User: The target is the arginine repressor from an Acidobacteriota bacterium.

Target sequence: MTPDQKILSVISGQDVTSQSQLKSLLAERGLHLNQSTLSRRLKALSVEKQQGAYRIVNQAGDSLPSATIISAPPNLVILRTPAGFAAALAYVVDQQISKDLIAGTVAGEDTVMIAIASPQMFQSAVREIKILLKLKD

Starting minibinder: GKEVEILKKKIGGKTIIVEGETEKIEVELEPLSEDFLQIRVGKKRFIVNVKNSKKLRFKLIDSPKGKFLVVFTDNGDIFVLEVQ

Co-folded model of the target and the binder:
Amino acid sequence: MTPDQKILSVISGQDVTSQSQLKSLLAERGLHLNQSTLSRRLKALSVEKQQGAYRIVNQAGDSLPSATIISAPPNLVILRTPAGFAAALAYVVDQQISKDLIAGTVAGEDTVMIAIASPQMFQSAVREIKILLKLKD
Amino acid sequence: GKEVEILKKKIGGKTIIVEGETEKIEVELEPLSEDFLQIRVGKKRFIVNVKNSKKLRFKLIDSPKGKFLVVFTDNGDIFVLEVQ
């Protein structure tokens, strides 16, 4: 394990609430860093305290960017996205949603228009899109 | 642009080329642990959780506001990284 790998392993495995605690946990694992060196490594790893514990703040997270879904029956679903993200989200939708459910997408800056394959597929398509975006019914 | 696929265990500090519609970018991949992968494009750096994934796919998407690197894992996680 590299020094940075040990740091990430420790902060991922338990809540670490101070730099002194982190130094002690790292020392138990054979890594001895002074406070200034540790501080520089944490900055380089994008690790900061959030809500009292060290977290990786540049982590992209576990899900897609936030989106709002707007149904336009019988054959159109609209996604509103953070500005600039629409093209990427449209690509994801095209890759993850069956062509039996959607015919295609068009993206602007903050809007994805999703063409539903047929009126009969509308509710199934909406359900699958909501699952992909982790939205509640 | 084409997707680029790589096995996680073969990443080992590699630089890959990902092509978009107008240009290509160099993407530096550095495993930080078995669970975390550092992705660097120019001055931008991202650390993504790739736990339980064995392979990754990369796609560059152009937008008027910038460029986005989409990362698909085989464990179902998808990351959208604003790289430019």

Every structure and effect discussed here is a computed prediction, with no binding measurements behind it.

Is the binder mutant Glu3Gly/Asp77Thr/Ile78Val predicted to gain or lose affinity? Glu3 hydrogen-bonds to target Tyr91, Asp77 has no steady contact, and Ile78 rests against target Leu64, Val92 and Gln96.

Expert: It is predicted to lose affinity, and no reliable bound arrangement emerges. Glycine cannot make the side-chain hydrogen bond and valine has less reach than isoleucine, so either may contribute.

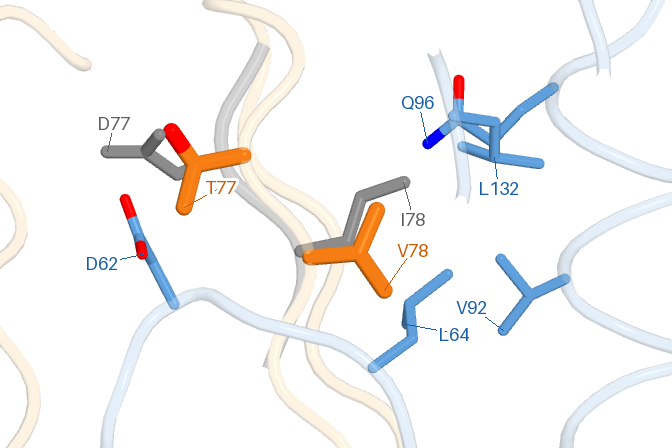
Ile78Val and Asp77Thr near target Asp62, Leu64, Val92 and Gln96, with old side chains gray, new ones orange and target residues blue. In every panel, a dashed line is a polar contact in that particular model; the discussion ignores those that don't recur across predictions.

User: Would Leu32Met/Phe46Leu/Val48Ser/Phe72Ser be preferred over the running best, still the starting design? Leu32 touches target Leu8, Phe46 and Val48 graze target Asn58 and Ala60, and Phe72 lies against target Tyr91, Val92, Gln95 and Gln96.

Expert: No, the running best is predicted to bind far better, and the mutant has no dependable placement. Small, polar serine at 72 plausibly leaves that helical surface uncovered, though the other mutations could share the blame.

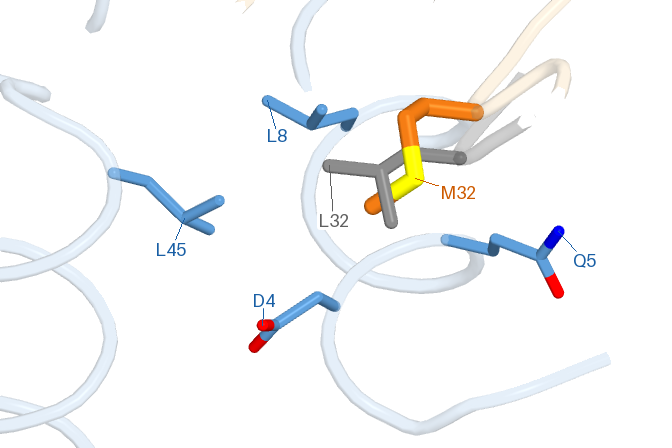
Leu32Met beside target Asp4, Gln5, Leu8 and Leu45.

User: What would you expect Phe36Tyr/Ile61Val to do to binding? Phe36 contacts target Leu8 and Ile56, and Ile61 contacts target Ala87, Ala88 and Tyr91.

Expert: Little change is predicted, so the running best stays. Val61 keeps the same partners, while Tyr36 holds target Ile56 but lets go of Leu8. Both mutations largely preserve side-chain shape, which may be why they are tolerated.

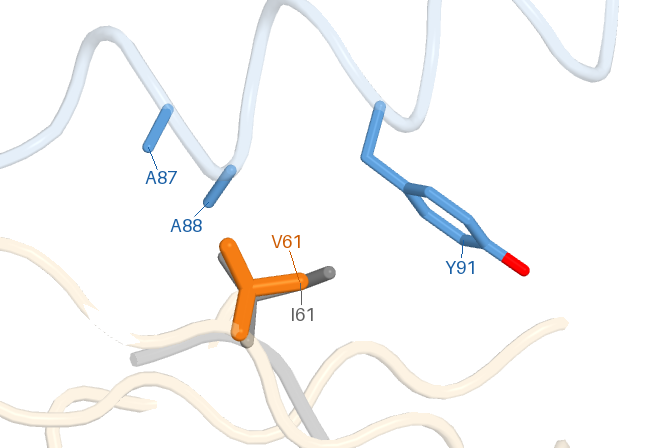
Ile61Val against target Ala87, Ala88 and Tyr91.

User: Is binding preserved in Leu32Phe/Phe68Ser/Phe79Leu? Leu32 meets target Leu8, Phe68 covers target Gly84, Phe85 and Ala88, and Phe79 touches target Gly61.

Expert: No, it is predicted to be reduced. Phe32 adds target Gln5 and Leu45, and Leu79 shifts to target Asp62, but Ser68 only brushes target Phe85 and Ala88. Losing nonpolar cover there may outweigh the additions.

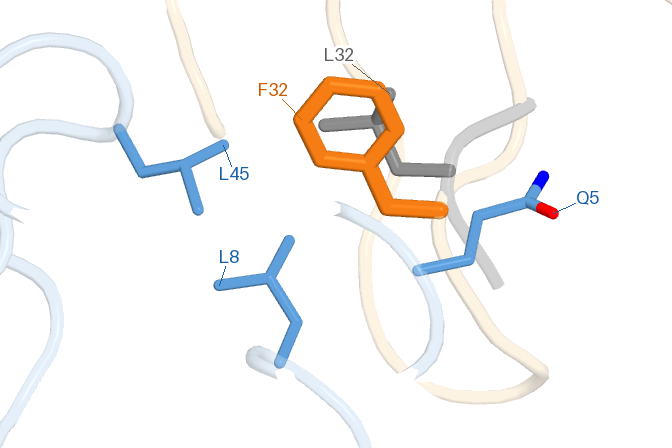
Leu32Phe with target Gln5, Leu8 and Leu45.

User: Is Lys59Phe/Leu81Trp/Glu82Asp predicted to bind more tightly than the running best? Lys59 lies along target Tyr91, while Leu81 and Glu82 skim target Ala60 and Phe85, respectively.

Expert: No, much less tightly by prediction, with no trustworthy complex. The bulky new rings might be hard to accommodate, but there are no contacts to confirm that.

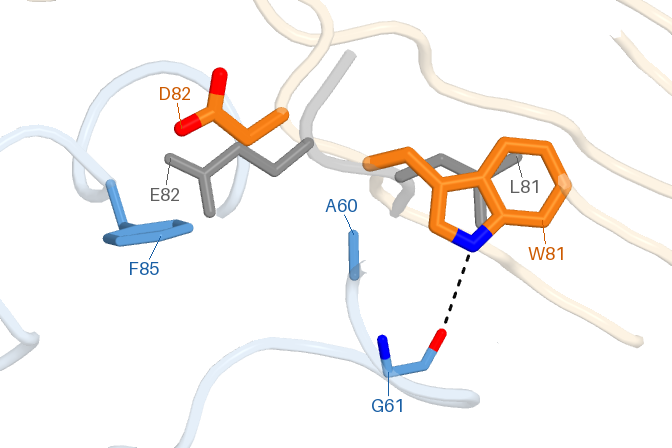
Leu81Trp and Glu82Asp near target Ala60, Gly61 and Phe85.

User: Evaluate Ile61Met/Pro64Tyr/Lys65Thr/Val80Phe: is it predicted to be a better binder, worse or equivalent? Ile61 sits on target Ala87, Ala88 and Tyr91, Pro64 grazes target Glu109, Lys65 touches target Gly84 and Glu109, and Val80 meets target Pro65 and Phe85.

Expert: A far worse binder is predicted, without a credible docking. Phenylalanine may overfill the space at 80, and replacing proline could reshape the binder's loop.

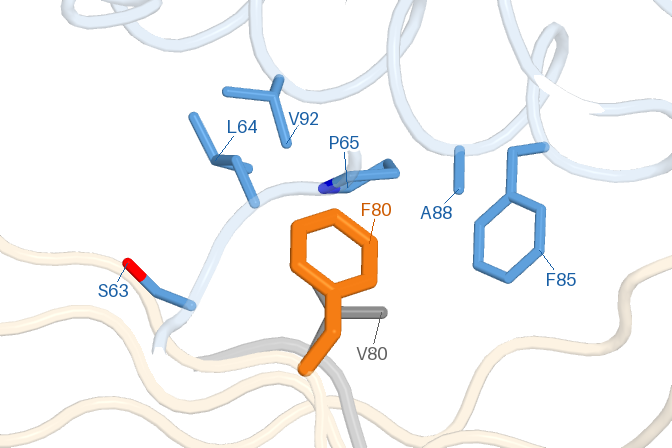
Val80Phe among target Leu64, Pro65, Phe85, Ala88 and Val92.

User: Is Phe46Tyr/Val70Thr expected to gain or lose affinity? Phe46 only brushes target Asn58, and Val70 lightly touches target Ala88 and Val92.

Expert: It is expected to lose a great deal, and the placement becomes uncertain. Each mutation introduces a hydroxyl. At 70 it would face nonpolar side chains, a possible cost despite the light contact.

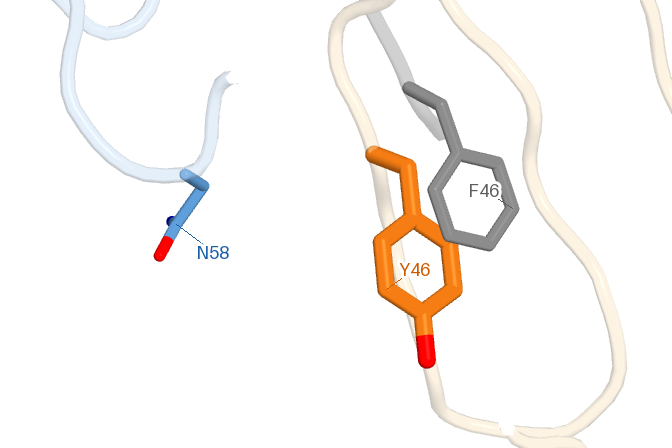
Phe46Tyr next to target Asn58.

User: Would Gly66Arg/Phe68Leu be preferred over the running best? Gly66 has no steady contact, and Phe68 covers target Gly84, Phe85 and Ala88.

Expert: Yes, it is predicted to bind better and becomes the running best. Arg66 hydrogen-bonds to the backbone of target Ala83 and lies over Gly84 and Phe85, while Leu68 keeps target Phe85 and Ala88. The smaller leucine may make room for arginine, though their effects cannot be separated. Elsewhere, binder Arg57 gains a hydrogen bond to target Gln95, and binder Ser63 loses its bond to target Gly84.

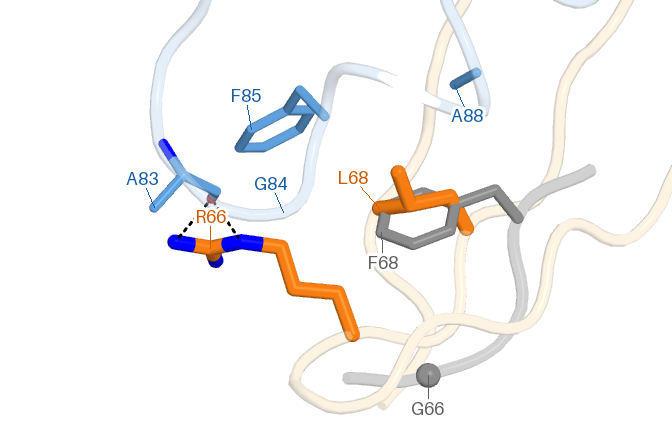
Phe68Leu and Gly66Arg with target Ala83, Gly84, Phe85 and Ala88.

User: What should Phe46Val/Lys65Asn/Ile78Lys do to binding? Phe46 and Lys65 graze target Asn58 and Glu109. Ile78 contacts target Leu64, Val92 and Gln96, and its backbone bonds to target Ser63.

Expert: The mutations are predicted to weaken it. Val46 reaches target Ala60 and Asn65 has no steady partner. Lys78 forms a salt bridge with target Asp62 but gives up Val92, and an exposed charge pair may be poor compensation for that hydrophobic contact.

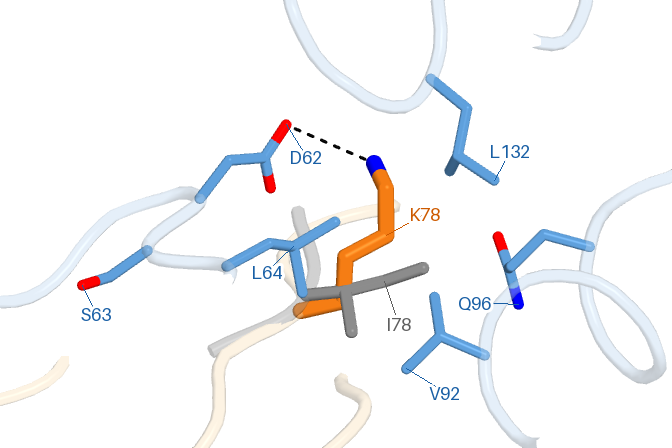
Ile78Lys with target Asp62, Ser63, Leu64, Val92, Gln96 and Leu132.

User: Is binding preserved in Leu32Met/Phe36Pro/Arg66Lys/Phe72Tyr? Leu32 touches target Leu8 and Leu45, and Phe36 touches target Leu8, Ser12 and Ile56. Arg66 bonds to target Ala83, and Phe72 contacts target Tyr91, Val92, Gln95 and Gln96.

Expert: No, it is predicted to fall sharply, with no convincing bound structure. Proline is one suspect, since it lacks a backbone NH and could disrupt the binder strand carrying position 36.

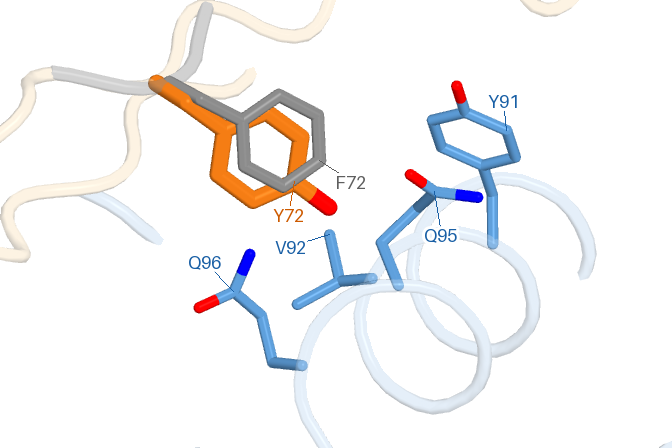
Phe72Tyr, overlaid on the earlier design's pose, near target Tyr91, Val92, Gln95 and Gln96.

User: Is Phe46Tyr/Phe79Tyr predicted to bind more tightly than the running best? Phe46 skims target Asn58, and Phe79 rests on target Ala60 and Ser63.

Expert: No, just as tightly by prediction, so it is not kept. Tyr46 has no steady contact and Tyr79 retains target Ser63. Tolerance of Tyr46 here points toward Val70Thr as the earlier problem, although the binder has changed since then.

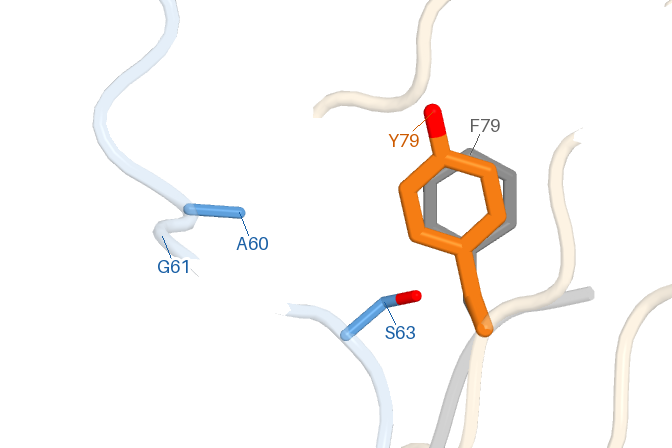
Phe79Tyr beside target Ala60, Gly61 and Ser63.

User: Evaluate Leu32Phe/Arg45Lys/Leu68Phe: better, worse or equivalent? Leu32 contacts target Leu8 and Leu45, Arg45 hydrogen-bonds to target Ser46, and Leu68 contacts target Phe85 and Ala88.

Expert: A worse binder, as modelled. Phe32 shifts toward target Asp4 and Gln5, Lys45 loses the hydrogen bond, and Phe68 adds target Gly84. Binder Ile47 also loses its backbone bond to target Ala60, and binder Val80 leaves target Phe85. The larger rings may push neighboring contacts apart.

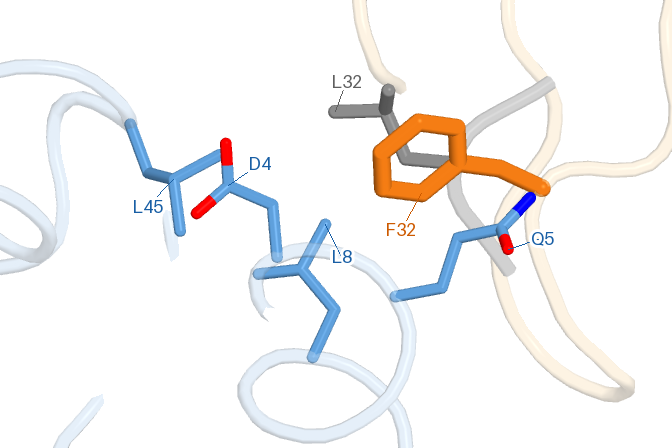
Leu32Phe near target Asp4, Gln5, Leu8 and Leu45.

User: Is Phe36Leu/Ile47Ser/Lys59Met expected to gain or lose affinity? Phe36 touches target Leu8, Ser12 and Ile56, and Lys59 touches target Tyr91. Ile47 contacts target Ile56 and pairs its backbone with target Asn58 and Ala60.

Expert: A heavy loss is predicted. Met59 keeps target Tyr91, but Leu36 hardly reaches target Ile56. Ser47 trades Ile56 for target Gln59 and loses the backbone bond to Asn58. Uncovering Ile56 and loosening the backbone pairing could explain the drop.

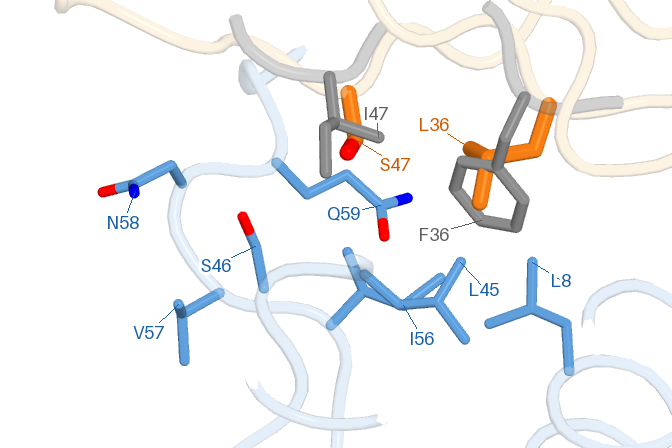
Ile47Ser and Phe36Leu around target Leu8, Ile56, Asn58 and Gln59.

User: Would Phe36Tyr/Ile47Val/Phe72Leu/Asp77Lys be preferred over the running best? Phe36 and Ile47 share target Ile56, Phe72 spans target Tyr91, Val92, Gln95 and Gln96, and Asp77 grazes target Lys134.

Expert: Yes, it is predicted to bind better and becomes the running best. Tyr36 and Val47 both hold target Ile56, and the backbone pairing survives. Leu72 keeps target Tyr91 and Gln95, so a ring seems unnecessary there. Lys77 settles against target Asp62, where positive charge may suit better than negative. No single mutation can be credited.

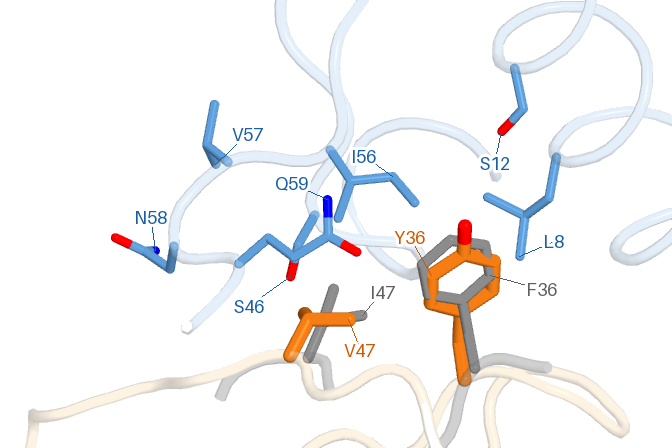
Ile47Val and Phe36Tyr around target Leu8, Ser12, Ile56 and Asn58.

User: What would you expect from Arg45Gln/Arg57Leu/Ser63His/Leu72His? Arg45 brushes target Lys43, Ser46 and Asn58, and Ser63 brushes target Gly84 and Glu109. Arg57 hydrogen-bonds to target Gln95, and Leu72 contacts target Tyr91 and Gln95.

Expert: Weaker binding is predicted. His63 and His72 gain hydrogen bonds to target Glu109 and Tyr91, respectively, while Gln45 stays peripheral. However, Leu57 cannot bond to target Gln95, and binder Glu3 loses target Tyr91. The new polar contacts may not repay those losses and the cost of shedding water.

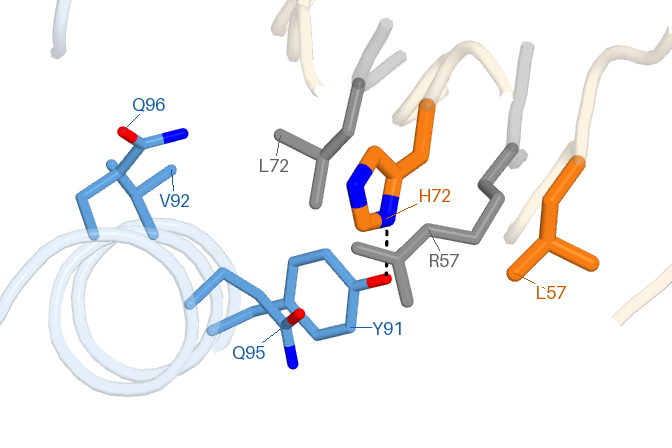
Leu72His and Arg57Leu beside target Tyr91, Val92, Gln95 and Gln96.

User: Is binding preserved in Glu3Val/Glu34His/Arg66Lys/Leu68Val? Glu3 hydrogen-bonds to target Tyr91 and Gln95, Glu34 skims target Gln5, Arg66 bonds to target Ala83, and Leu68 touches target Phe85.

Expert: Yes, it is predicted to be essentially preserved, and the running best stays. Val3 and Lys66 lose those hydrogen bonds, while His34 gains one to target Gln5. Lys66 still covers target Gly84 and Phe85, and Val68 touches target Phe85 and Ala88. Keeping that surface covered may matter more than any one of those bonds.

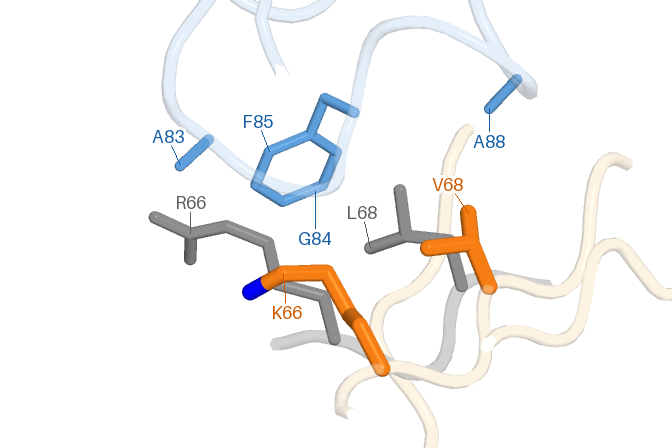
Arg66Lys and Leu68Val with target Ala83, Gly84, Phe85 and Ala88.

User: Is Phe46Trp/Val48Ala/Ser63Leu predicted to bind more tightly than the running best? The old residues lightly touch target Asn58, Ala60, and Gly84 with Glu109, respectively.

Expert: No, it is expected to bind less tightly. Trp46 reaches target Ala60, Ala48 loses contact, and Leu63 presses on target Gly84. Binder Arg66 loses its bond to target Ala83 and binder Val80 leaves target Phe85, so the added bulk may displace useful neighbors.

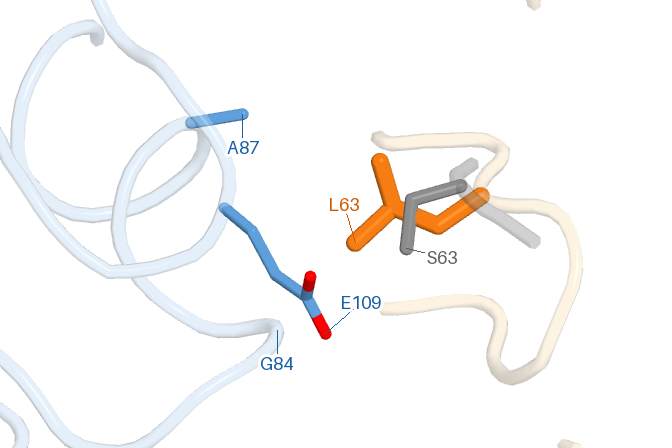
Ser63Leu near target Gly84, Ala87 and Glu109.

User: Evaluate Val18Leu/Arg45Lys/Leu60Phe: better, worse or equivalent? Val18 and Leu60 have no steady target contact, and Arg45 grazes target Lys43, Ser46 and Asn58.

Expert: A better binder by prediction, and the new running best. Leu18 and Phe60 still have no steady contact, Lys45 only brushes the target, and binder Val47 adds target Gln59. These contacts hardly explain the gain, which might come from packing within the binder.

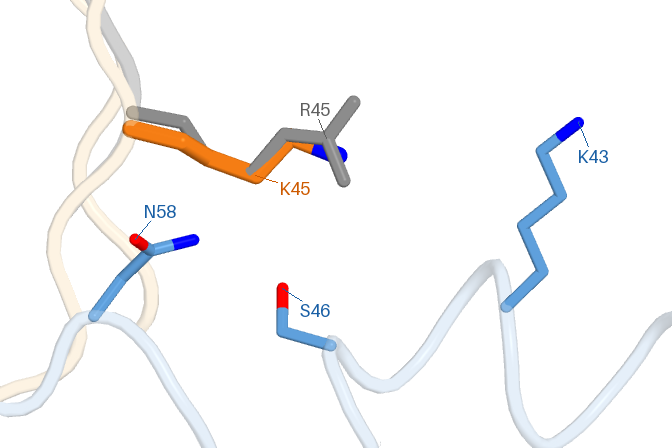
Arg45Lys beside target Lys43, Ser46 and Asn58.

User: Which design is best overall, and what does this target want from a binder?

Expert: The best carries Val18Leu/Phe36Tyr/Arg45Lys/Ile47Val/Leu60Phe/Gly66Arg/Phe68Leu/Phe72Leu/Asp77Lys. It is predicted to bind far better than the start, with a confidently modelled interface.

Its sequence: GKEVEILKKKIGGKTIILEGETEKIEVELEPLSEDYLQIRVGKKKFVVNVKNSKKLRFKFIDSPKRKLLVVLTDNGKIFVLEVQ

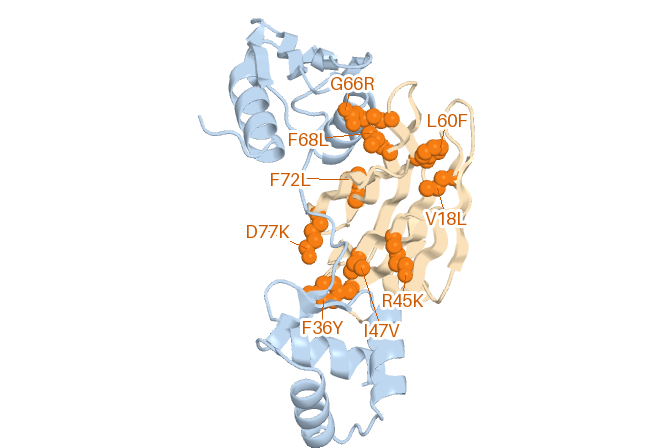
The whole final complex, with the target pale blue, the binder pale orange and side chains that differ from the start as orange spheres.

The predictions favor modestly sized nonpolar side chains against the target surface from Phe85 to Gln95: isoleucine or valine at binder 61, leucine or valine at 68, valine at 70 and 80, leucine at 72 and isoleucine at 78. They also favor a long, basic residue at binder 66 over target Gly84 and Phe85, with Arg57 bonding to target Gln95 and Lys77 beside target Asp62.

Target Ile56 appears to want an aromatic ring at binder 36 and a branched hydrophobic residue at 47. Backbone hydrogen bonds run from binder 47 to target Asn58 and Ala60, and from binder 78 to target Asp62 and Ser63.

Because mutations came in groups, the warnings are inferences. The predictions disfavor serine or threonine at binder 47, 68, 70 and 72, proline at 36, lysine at 78, and extra bulk at 32, 63 and 80.